Nanobody mutants against an Enterobacteriaceae outer membrane protein

Target, outer membrane protein from Enterobacteriaceae (possibly one domain of it): MKTVNTLAIAAVEVQSTPAGQHKVGTISASAGTNLGSLEDQLAQKADEMGATSYRITSVTGPNTLHGTAVIYK
Starting binder, a nanobody of 116 residues: QVQLQESGGGLVQPGGSLRLSCAASGDISSFRNLGWYRQSPGKQRELVATIYRYGLTNHVYSVKGRFTISRENAKNAWYLQMNSLKPEDTGVYYCHARDRLNEYSWGQGTQVTVSS

Backbone model:
Amino acid sequence: MKTVNTLAIAAVEVQSTPAGQHKVGTISASAGTNLGSLEDQLAQKADEMGATSYRITSVTGPNTLHGTAVIYK
Amino acid sequence: QVQLQESGGGLVQPGGSLRLSCAASGDISSFRNLGWYRQSPGKQRELVATIYRYGLTNHVYSVKGRFTISRENAKNAWYLQMNSLKPEDTGVYYCHARDRLNEYSWGQGTQVTVSS
Repeated sequence: MKTVNTLAIAAVEVQSTPAGQHKVGTISASAGTNLGSLEDQLAQKADEMGATSYRITSVTGPNTLHGTAVIYK
Repeated sequence: QVQLQESGGGLVQPGGSLRLSCAASGDISSFRNLGWYRQSPGKQRELVATIYRYGLTNHVYSVKGRFTISRENAKNAWYLQMNSLKPEDTGVYYCHARDRLNEYSWGQGTQVTVSS
């Protein structure tokens, strides 16, 4: 029986370090030319890590977008 | 803050199907996170599935391959298609949304009961 993360709420994208939370890691994703796909992948990875919030720290491209984010709990 | 209303719950036999709908009182096209959660008796509310702003979906392991979340921005709605239902899927299902301003909303819940 898998008791994977039972958190009720998906991670929240933030624009600065959130009060009362601490950095627990970083995540990254790559997408073709679609920024929305990159943003969705970062959101998905933050959820999979059980993060409370995440902050996108870089996006590079343009031909293959790479993005990074800090995750918080 | 948008208001959310679930529909489509009910009593169904094992192996059956149901489709849940969540209707929002406002535009959902810019929402980053739309989801479905469920709560079984005596347990905490748990995530079932999430659909992201641009269509990427995530389903928890126990429902993967059986449930499908989708969104219909033109109708301010999203759905959970539940196939091959099992007794352990019984619970109250809630829709959830987080808008672009990080404000969130919950529906009131709809009961799903899977029983012989």

The structures below were modelled and the rankings computed; nothing here was measured in a laboratory, and whether any of these designs really binds is unknown. Residues are numbered sequentially along each chain, not by an antibody scheme.

The site on the target had two parts. One was a helical surface, G36 to D47, rich in acidic and polar side chains (E39, D40, Q41, Q44, D47). The other was a loop, L7 to E13, mostly small or nonpolar, with acidic E13 at its end. In the starting model, the binder's CDR2 covered the helical part. Y52 and Y54 lay against it, L56 sat over the target's D40, Q41 and Q44, and the backbone of Y54, G55 and L56 hydrogen-bonded to D40. CDR1 supplied R32, which formed salt bridges with the target's E13 and E39, and N33, which rested on A10. CDR3 and framework residues met the loop: H96 and W106 touched I9, R98 touched V12, and the side chain of Y37 hydrogen-bonded to the backbone of A8 and A10.

Each mutant was compared with the parent sequence, meaning the best design so far. A mutant that ranked better became the new parent; otherwise the parent stayed as it was.

1. The first mutant carried Y52→R in CDR2 and N102→M in CDR3. It ranked worse than the parent sequence, which was kept. Y52 had lain against the target's D40, A43, Q44 and D47, with a hydrogen bond to D47, while N102 only brushed V12 and E13. Neither new side chain could be placed reliably. A likely reason is that arginine, though opposite in charge to D47, lacks tyrosine's aromatic ring.

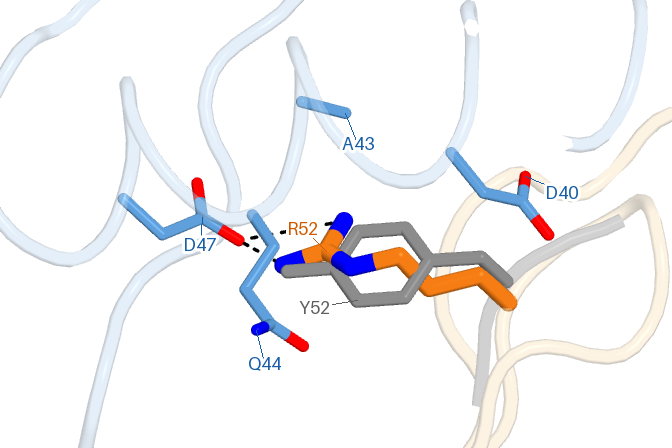
Y52→R beside the target's D40, A43, Q44 and D47, with the old side chain in gray, the new one in orange and the target's residues in blue. Only one of the repeated predictions is pictured each time, with dashes for its possible hydrogen bonds; the text counts only contacts that most of the models share.

2. Three CDR2 mutations came next: Y52→Q, Y54→F and G55→H. Predicted binding was reduced, and the parent sequence stayed. Y52 had its contacts with D40, A43, Q44 and D47; Y54 lay against the target's G36 and D40; the backbone of Y54 and G55 hydrogen-bonded to D40. The model gave no trustworthy placement for the replacements. Glutamine is polar but has no ring, which may have cost contact at position 52, though the three mutations were not separated.

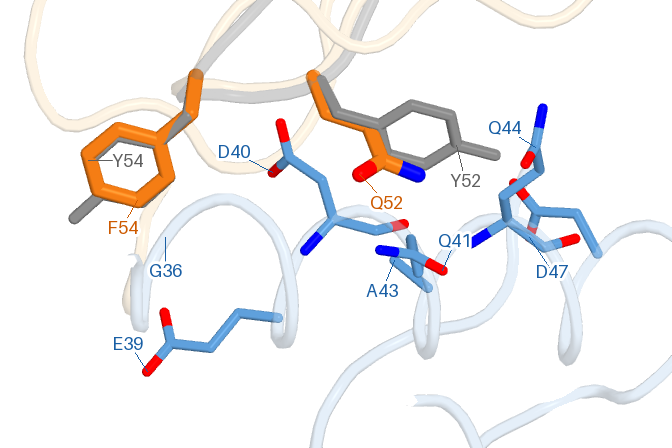
Y52→Q and Y54→F, laid onto the earlier design's position, near the target's G36, E39, D40, Q41, A43, Q44 and D47.

3. The next mutant combined R32→K in CDR1 with Y52→R and L56→G in CDR2. It ranked worse, so the parent sequence was retained. R32 had formed salt bridges with the target's E13 and E39, and L56 had covered D40, Q41 and Q44 while its backbone hydrogen-bonded to D40. None of the new residues was confidently positioned. Glycine has no side chain to replace leucine's nonpolar cover, a plausible part of the loss.

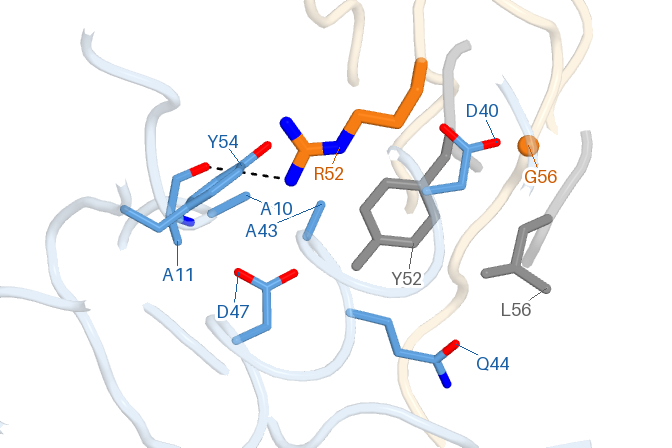
Y52→R and L56→G, with the target's A10, A11, D40, A43, Q44, D47 and its own Y54 drawn.

4. Y52→T and L56→V were then tested together. Again the mutant ranked worse and was not carried forward. Both positions had faced the target's helical surface, Y52 over D40, A43, Q44 and D47, and L56 over D40, Q41 and Q44. The modelled complex was too uncertain to show what replaced those contacts. Both new side chains are smaller than the old ones, so lost coverage is a reasonable inference.

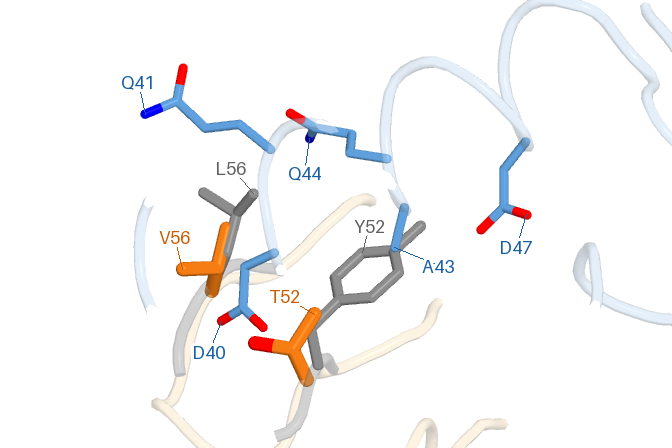
L56→V and Y52→T, laid onto the earlier design's position, near the target's D40, Q41, A43, Q44 and D47.

5. This mutant joined N33→H in CDR1 to G55→P in CDR2. Predicted binding was reduced, leaving the parent sequence in place. N33 had rested on the target's A10, and the backbone of G55 had hydrogen-bonded to D40. Neither new contact could be modelled with confidence. Proline has no backbone N–H to offer and is more rigid than glycine, which may have suited position 55 poorly; the part played by N33→H remains unknown.

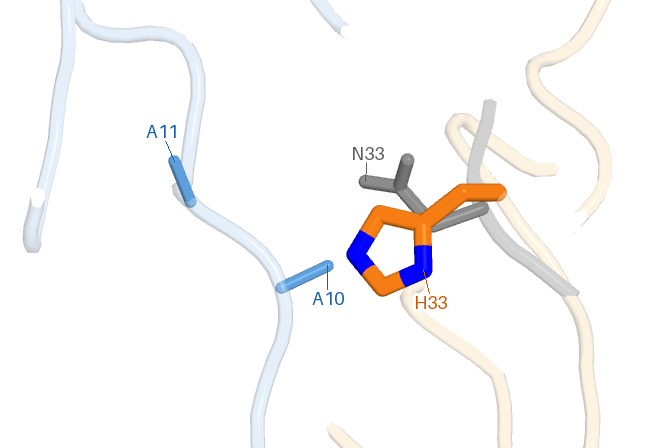
N33→H, laid onto the earlier design's position, near the target's A10 and A11.

6. S30→N in CDR1 and R98→G in CDR3 were introduced together. The mutant ranked better and became the new parent sequence. Position 30 had no lasting contact with the target before or after. R98 had lain against V12, and glycine gave that contact up. Perhaps a charged side chain was poorly matched to nonpolar V12, so that its removal cost little; the contacts do not show where the gain came from.

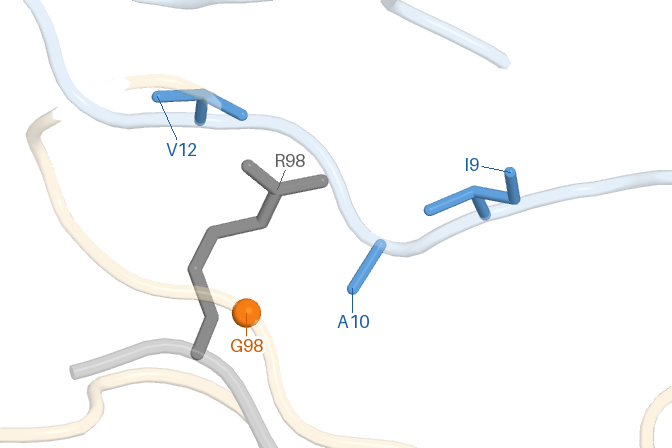
R98→G near the target's I9, A10 and V12.

7. Two neighbors in CDR2 changed next, Y52→F and R53→T. The mutant ranked far worse, and the parent sequence was kept. Y52 had lain against the target's D40, A43 and Q44 and hydrogen-bonded to D47, while the backbone of R53 hydrogen-bonded to D40. The new arrangement was not modelled reliably. Phenylalanine keeps the ring but not the hydroxyl, so it cannot replace the side-chain hydrogen bond to D47. That may have mattered, but R53→T could also have contributed.

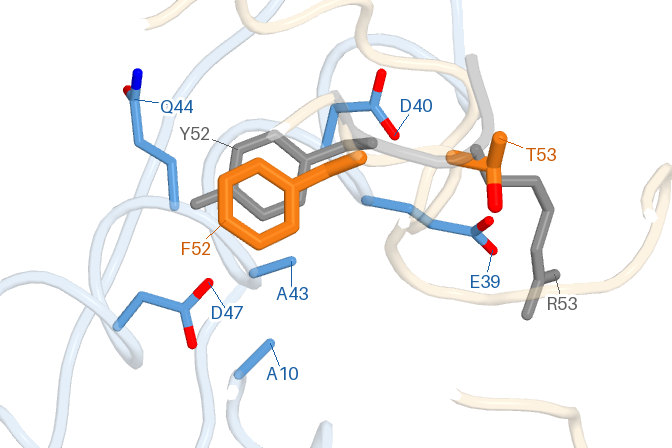
Y52→F and R53→T, laid onto the earlier design's position, near the target's A10, E39, D40, A43, Q44 and D47.

8. T57→K in CDR2 was paired with G98→L in CDR3. This mutant ranked far better and became the new parent sequence. The backbone hydrogen bond from T57 to the target's Q44 disappeared, leaving K57 only a light touch there. L98, by contrast, settled against A10 and V12. Elsewhere, the side chain of N102 gained a hydrogen bond to the backbone of E13, and Y104 came to rest on A10. A nonpolar leucine plausibly suited this nonpolar stretch, although the pair was never split.

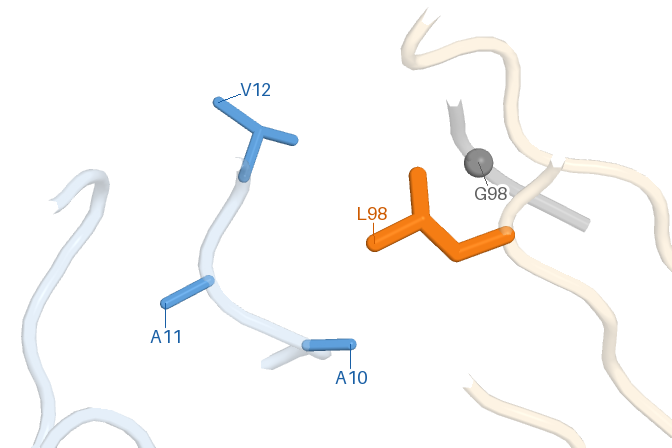
G98→L near the target's A10, A11 and V12.

9. G55→D and L56→F, adjacent in CDR2, were tried together. Predicted binding was greatly reduced, and the parent sequence stayed. G55 and L56 had both used their backbone to hydrogen-bond to the target's D40, and both bonds were lost. F56 still covered Q41 and Q44 but no longer D40. An acidic side chain at position 55, close to acidic D40, would be expected to cause repulsion, which may explain part of the drop.

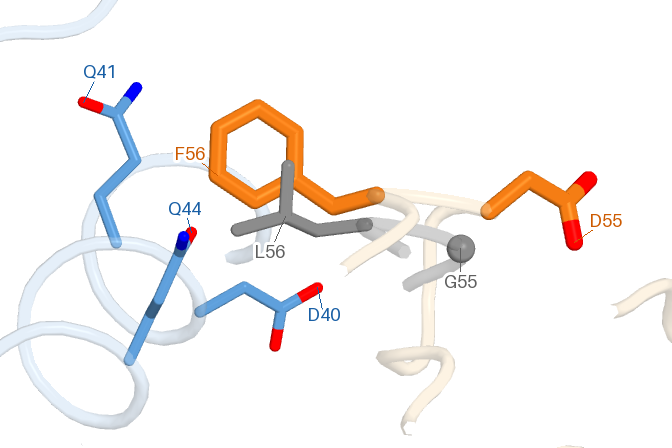
L56→F and G55→D near the target's D40, Q41 and Q44.

10. The next mutant carried S29→F in CDR1, Y54→F in CDR2 and R100→E in CDR3. Predicted binding was essentially unchanged, and the parent sequence was not replaced. Positions 29 and 100 had no lasting target contact in either version. F54 kept everything Y54 had: contact with the target's G36 and D40, and the backbone hydrogen bond to D40. The binder's Q44 also gained contact with the target's T6. The aromatic ring, rather than the hydroxyl, seemed to matter at position 54.

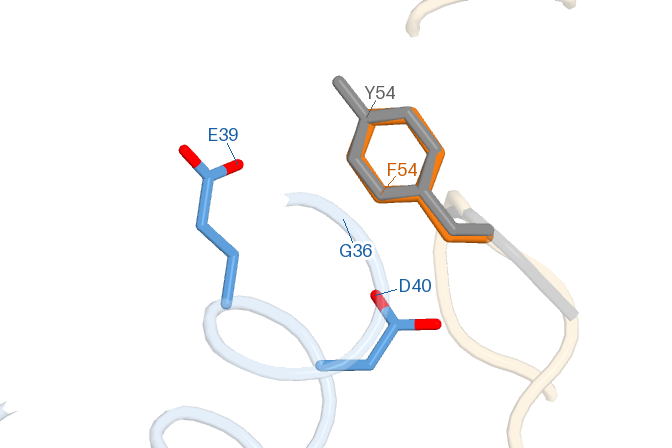
Y54→F near the target's G36, E39 and D40.

11. Y54→F returned, now with L56→M and N58→G, all in CDR2. The mutant ranked far worse and was not carried forward. F54 kept its contacts and added E39, and M56 matched those of L56. G58 still grazed the target's Q44 but lost a light touch on E48. The binder as a whole shifted, and N33 lost a hydrogen bond to D47 and W106 its contact with I9. Glycine's missing side chain may have contributed, but the size of the drop was not clearly explained.

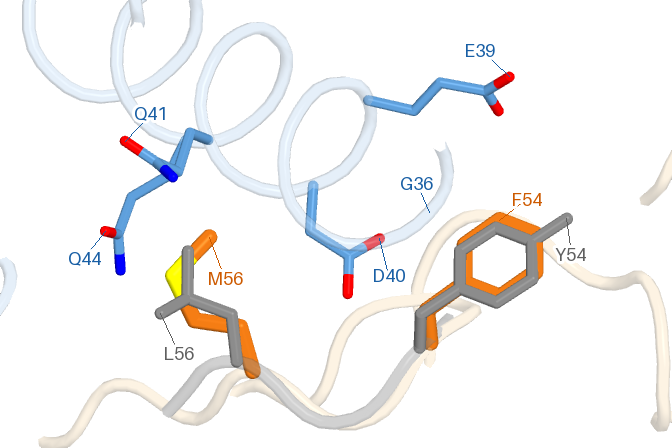
L56→M and Y54→F near the target's G36, E39, D40, Q41 and Q44.

12. S29→F and R100→E were then tested without any CDR2 change. The mutant ranked about level with the parent sequence, which was retained. Neither position touched the target before or after, so the flat result was unsurprising. One contact elsewhere, between W106 and the target's I9, was lost without visible effect on the ranking.

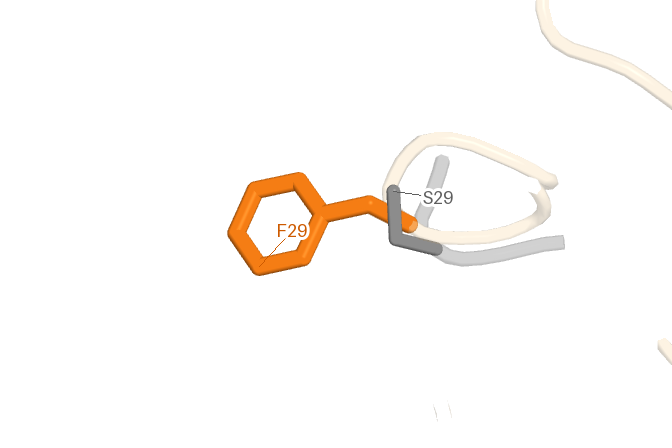
S29→F, with no target residue close enough to be drawn.

13. R32→N in CDR1 and N102→T in CDR3 came together. Predicted binding was about the same, and the parent sequence stayed. The side chains of R32 and N102 had each hydrogen-bonded to the backbone of the target's E13. N32 merely grazed E13, and T102 lost its bond but remained against V12. N58 gained a hydrogen bond to the target's Q44, which may have offset part of the loss.

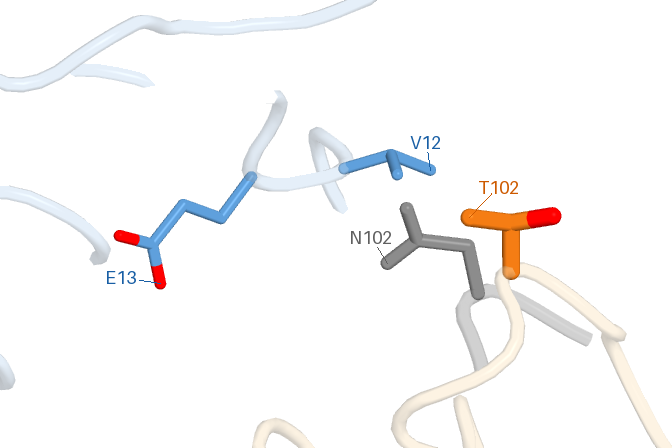
N102→T near the target's V12 and E13.

14. Y54→W in CDR2 was combined with L98→P in CDR3. The mutant ranked far worse, and the parent sequence was kept. W54 preserved the contacts with the target's G36 and D40 and added a hydrogen bond to E39. P98, however, lost contact with A10 and V12. The binder shifted, N102 lost its contacts with V12 and E13, and Y104 lost a hydrogen bond to the backbone of A10. Proline's smaller nonpolar surface may have served the loop poorly; the losses clustered in CDR3, though the mutations were not tested apart.

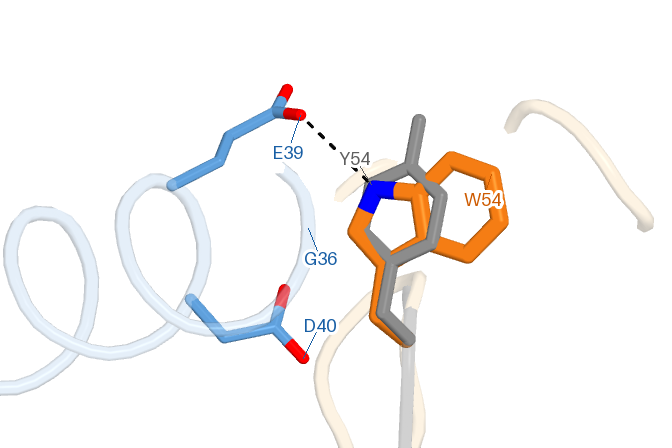
Y54→W near the target's G36, E39 and D40.

15. Three conservative mutations followed: R32→K, L98→I and N102→Q. Even so, the mutant ranked worse and the parent sequence remained. K32 formed a salt bridge with the target's E13, I98 still lay against A10 and V12, and Q102 kept its contact with V12 and its hydrogen bond to the backbone of E13. Only Y104's contact with A10 was lost. That seems a thin explanation, so the cause was left open.

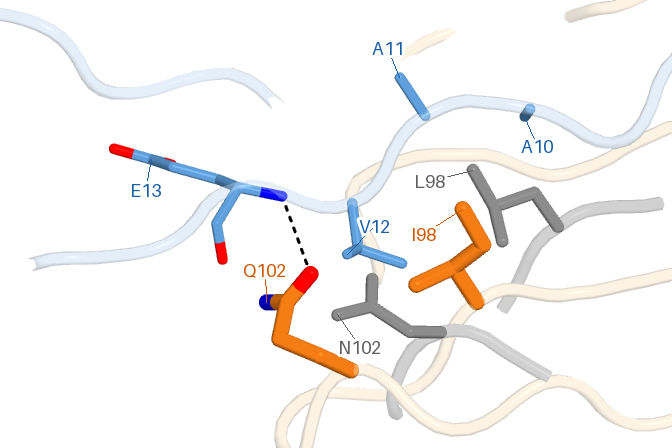
L98→I and N102→Q near the target's A10, A11, V12 and E13.

16. R32→Y in CDR1 was paired with Y54→N in CDR2. Predicted binding was greatly reduced, and the mutant was dropped. R32 had hydrogen-bonded to the backbone of the target's E13, and Y54 had lain against G36 and D40. No dependable placement was obtained for either replacement. Asparagine is small, polar and without a ring, a probable handicap at position 54, where phenylalanine and tryptophan had both kept their contacts.

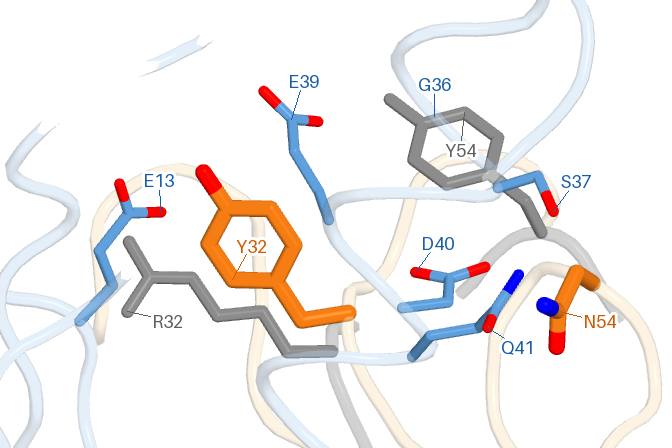
Y54→N and R32→Y near the target's E13, G36, S37, E39, D40 and Q41.

17. Y52→R appeared again, this time with N58→E, also in CDR2. The mutant ranked far worse, and the parent sequence stayed. Here the contacts were visible: R52 still covered the target's D40, A43 and Q44 and formed a salt bridge with D47. E58 hydrogen-bonded to Q44 but sat close to E48, where like charges should repel. N33 lost its hydrogen bond to D47, the backbone of R53 its bond to D40, and Y104 its contact with A10. The new salt bridge evidently did not make up for these changes.

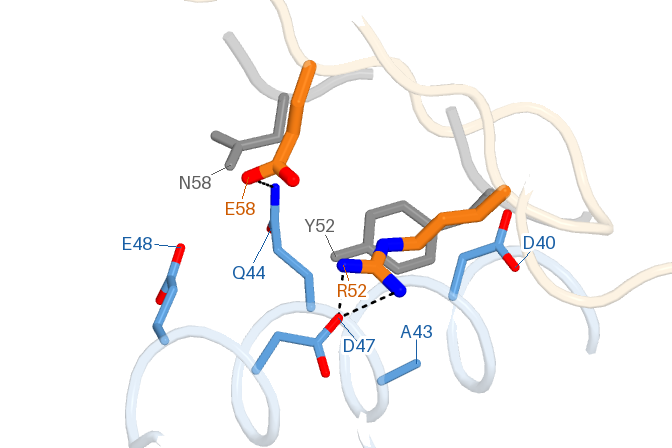
Y52→R and N58→E near the target's D40, A43, Q44, D47 and E48.

18. R32→S and Y52→I were tested as a pair. The mutant ranked far worse and was not adopted. R32 had hydrogen-bonded to the backbone of the target's E13, and Y52 had covered D40, A43 and Q44 while bonding to D47. The new contacts could not be modelled with confidence. Isoleucine offers nonpolar bulk but neither ring nor hydroxyl, a plausible weakness at position 52.

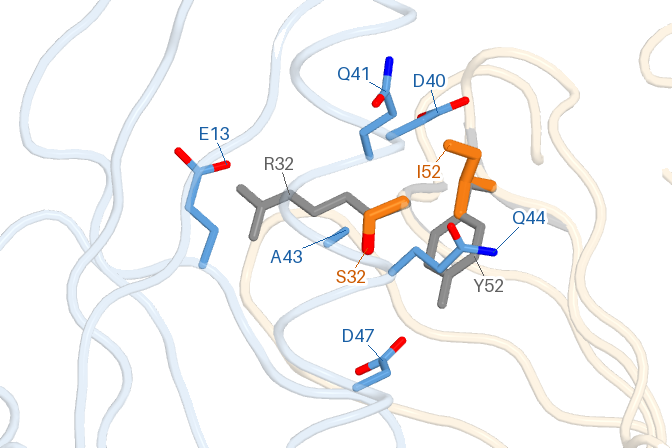
Y52→I and R32→S, laid onto the earlier design's position, near the target's E13, D40, Q41, A43, Q44 and D47.

19. Y54→F and R100→E were combined with E103→R in CDR3. The mutant ranked better and became the new parent sequence. F54 again kept the contacts with the target's G36 and D40, including the backbone hydrogen bond to D40. Positions 100 and 103 had no lasting target contact before or after. The earlier mutant with Y54→F and R100→E had ranked level, which draws attention to E103→R, but that mutant also carried S29→F. The contacts did not explain the gain.

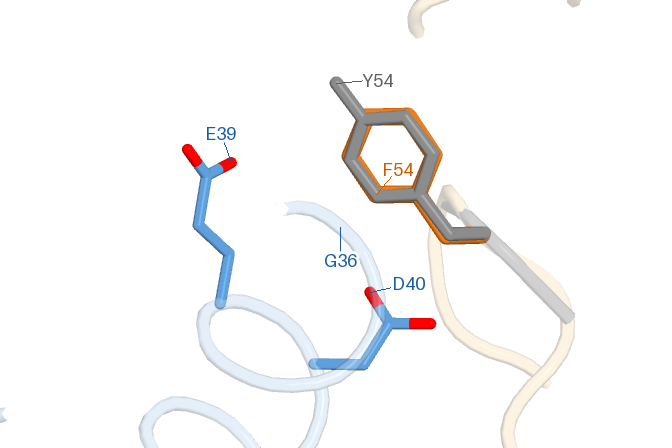
Y54→F near the target's G36, E39 and D40.

This last parent sequence was the best overall, and it ranked far better than the starting design. It carried S30→N, Y54→F, T57→K, R98→L, R100→E and E103→R.

Final sequence: QVQLQESGGGLVQPGGSLRLSCAASGDISNFRNLGWYRQSPGKQRELVATIYRFGLKNHVYSVKGRFTISRENAKNAWYLQMNSLKPEDTGVYYCHALDELNRYSWGQGTQVTVSS

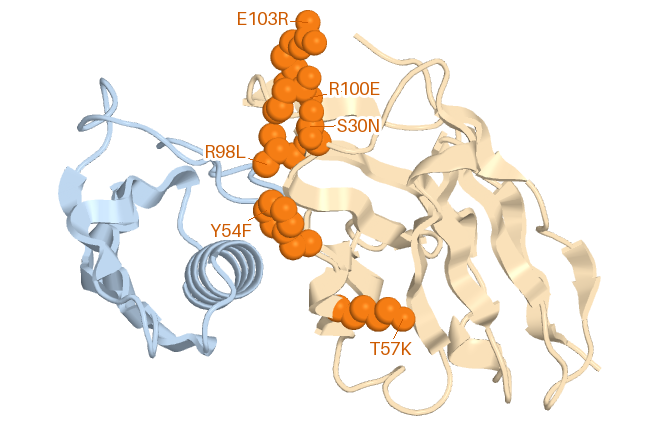
The whole final complex, with the target in pale blue, the binder in pale orange and the side chains that differ from the start as orange spheres.

What this target wants from a binder

The predictions favor a CDR2 that fits closely over the target's helical surface. Position 52 favored tyrosine, which combined a ring over D40, A43 and Q44 with a hydrogen bond to D47. Arginine, glutamine, threonine, phenylalanine and isoleucine all appeared there in mutants that ranked worse, though always with other mutations. Position 54 needed an aromatic side chain: phenylalanine kept tyrosine's contacts, while asparagine appeared in a mutant that fell far behind. Glycine at 55 and leucine at 56 were best left alone. Every mutant that changed either one ranked worse, and both residues hydrogen-bond through their backbone to D40.

Against the loop, the predictions favor a nonpolar side chain at position 98, where leucine met A10 and V12. Proline lost that contact, and isoleucine kept it in a mutant that still ranked worse. Around it, N102 reached V12 and the backbone of E13, and Y104 met I9 and A10. Threonine at 102 was tolerated alongside R32→N, so the bonds to E13 looked helpful rather than essential.

New acidic side chains in CDR2 are best avoided, since the target's D40, D47 and E48 lie close by; aspartate at 55 and glutamate at 58 both came in mutants that ranked far worse. A salt bridge is no sure remedy either, as arginine at 52 showed. Positions 29 and 100, away from the contacts, accepted change freely, and 103 may offer room for gain. Because most mutations were tested in company, these preferences are best confirmed one mutation at a time.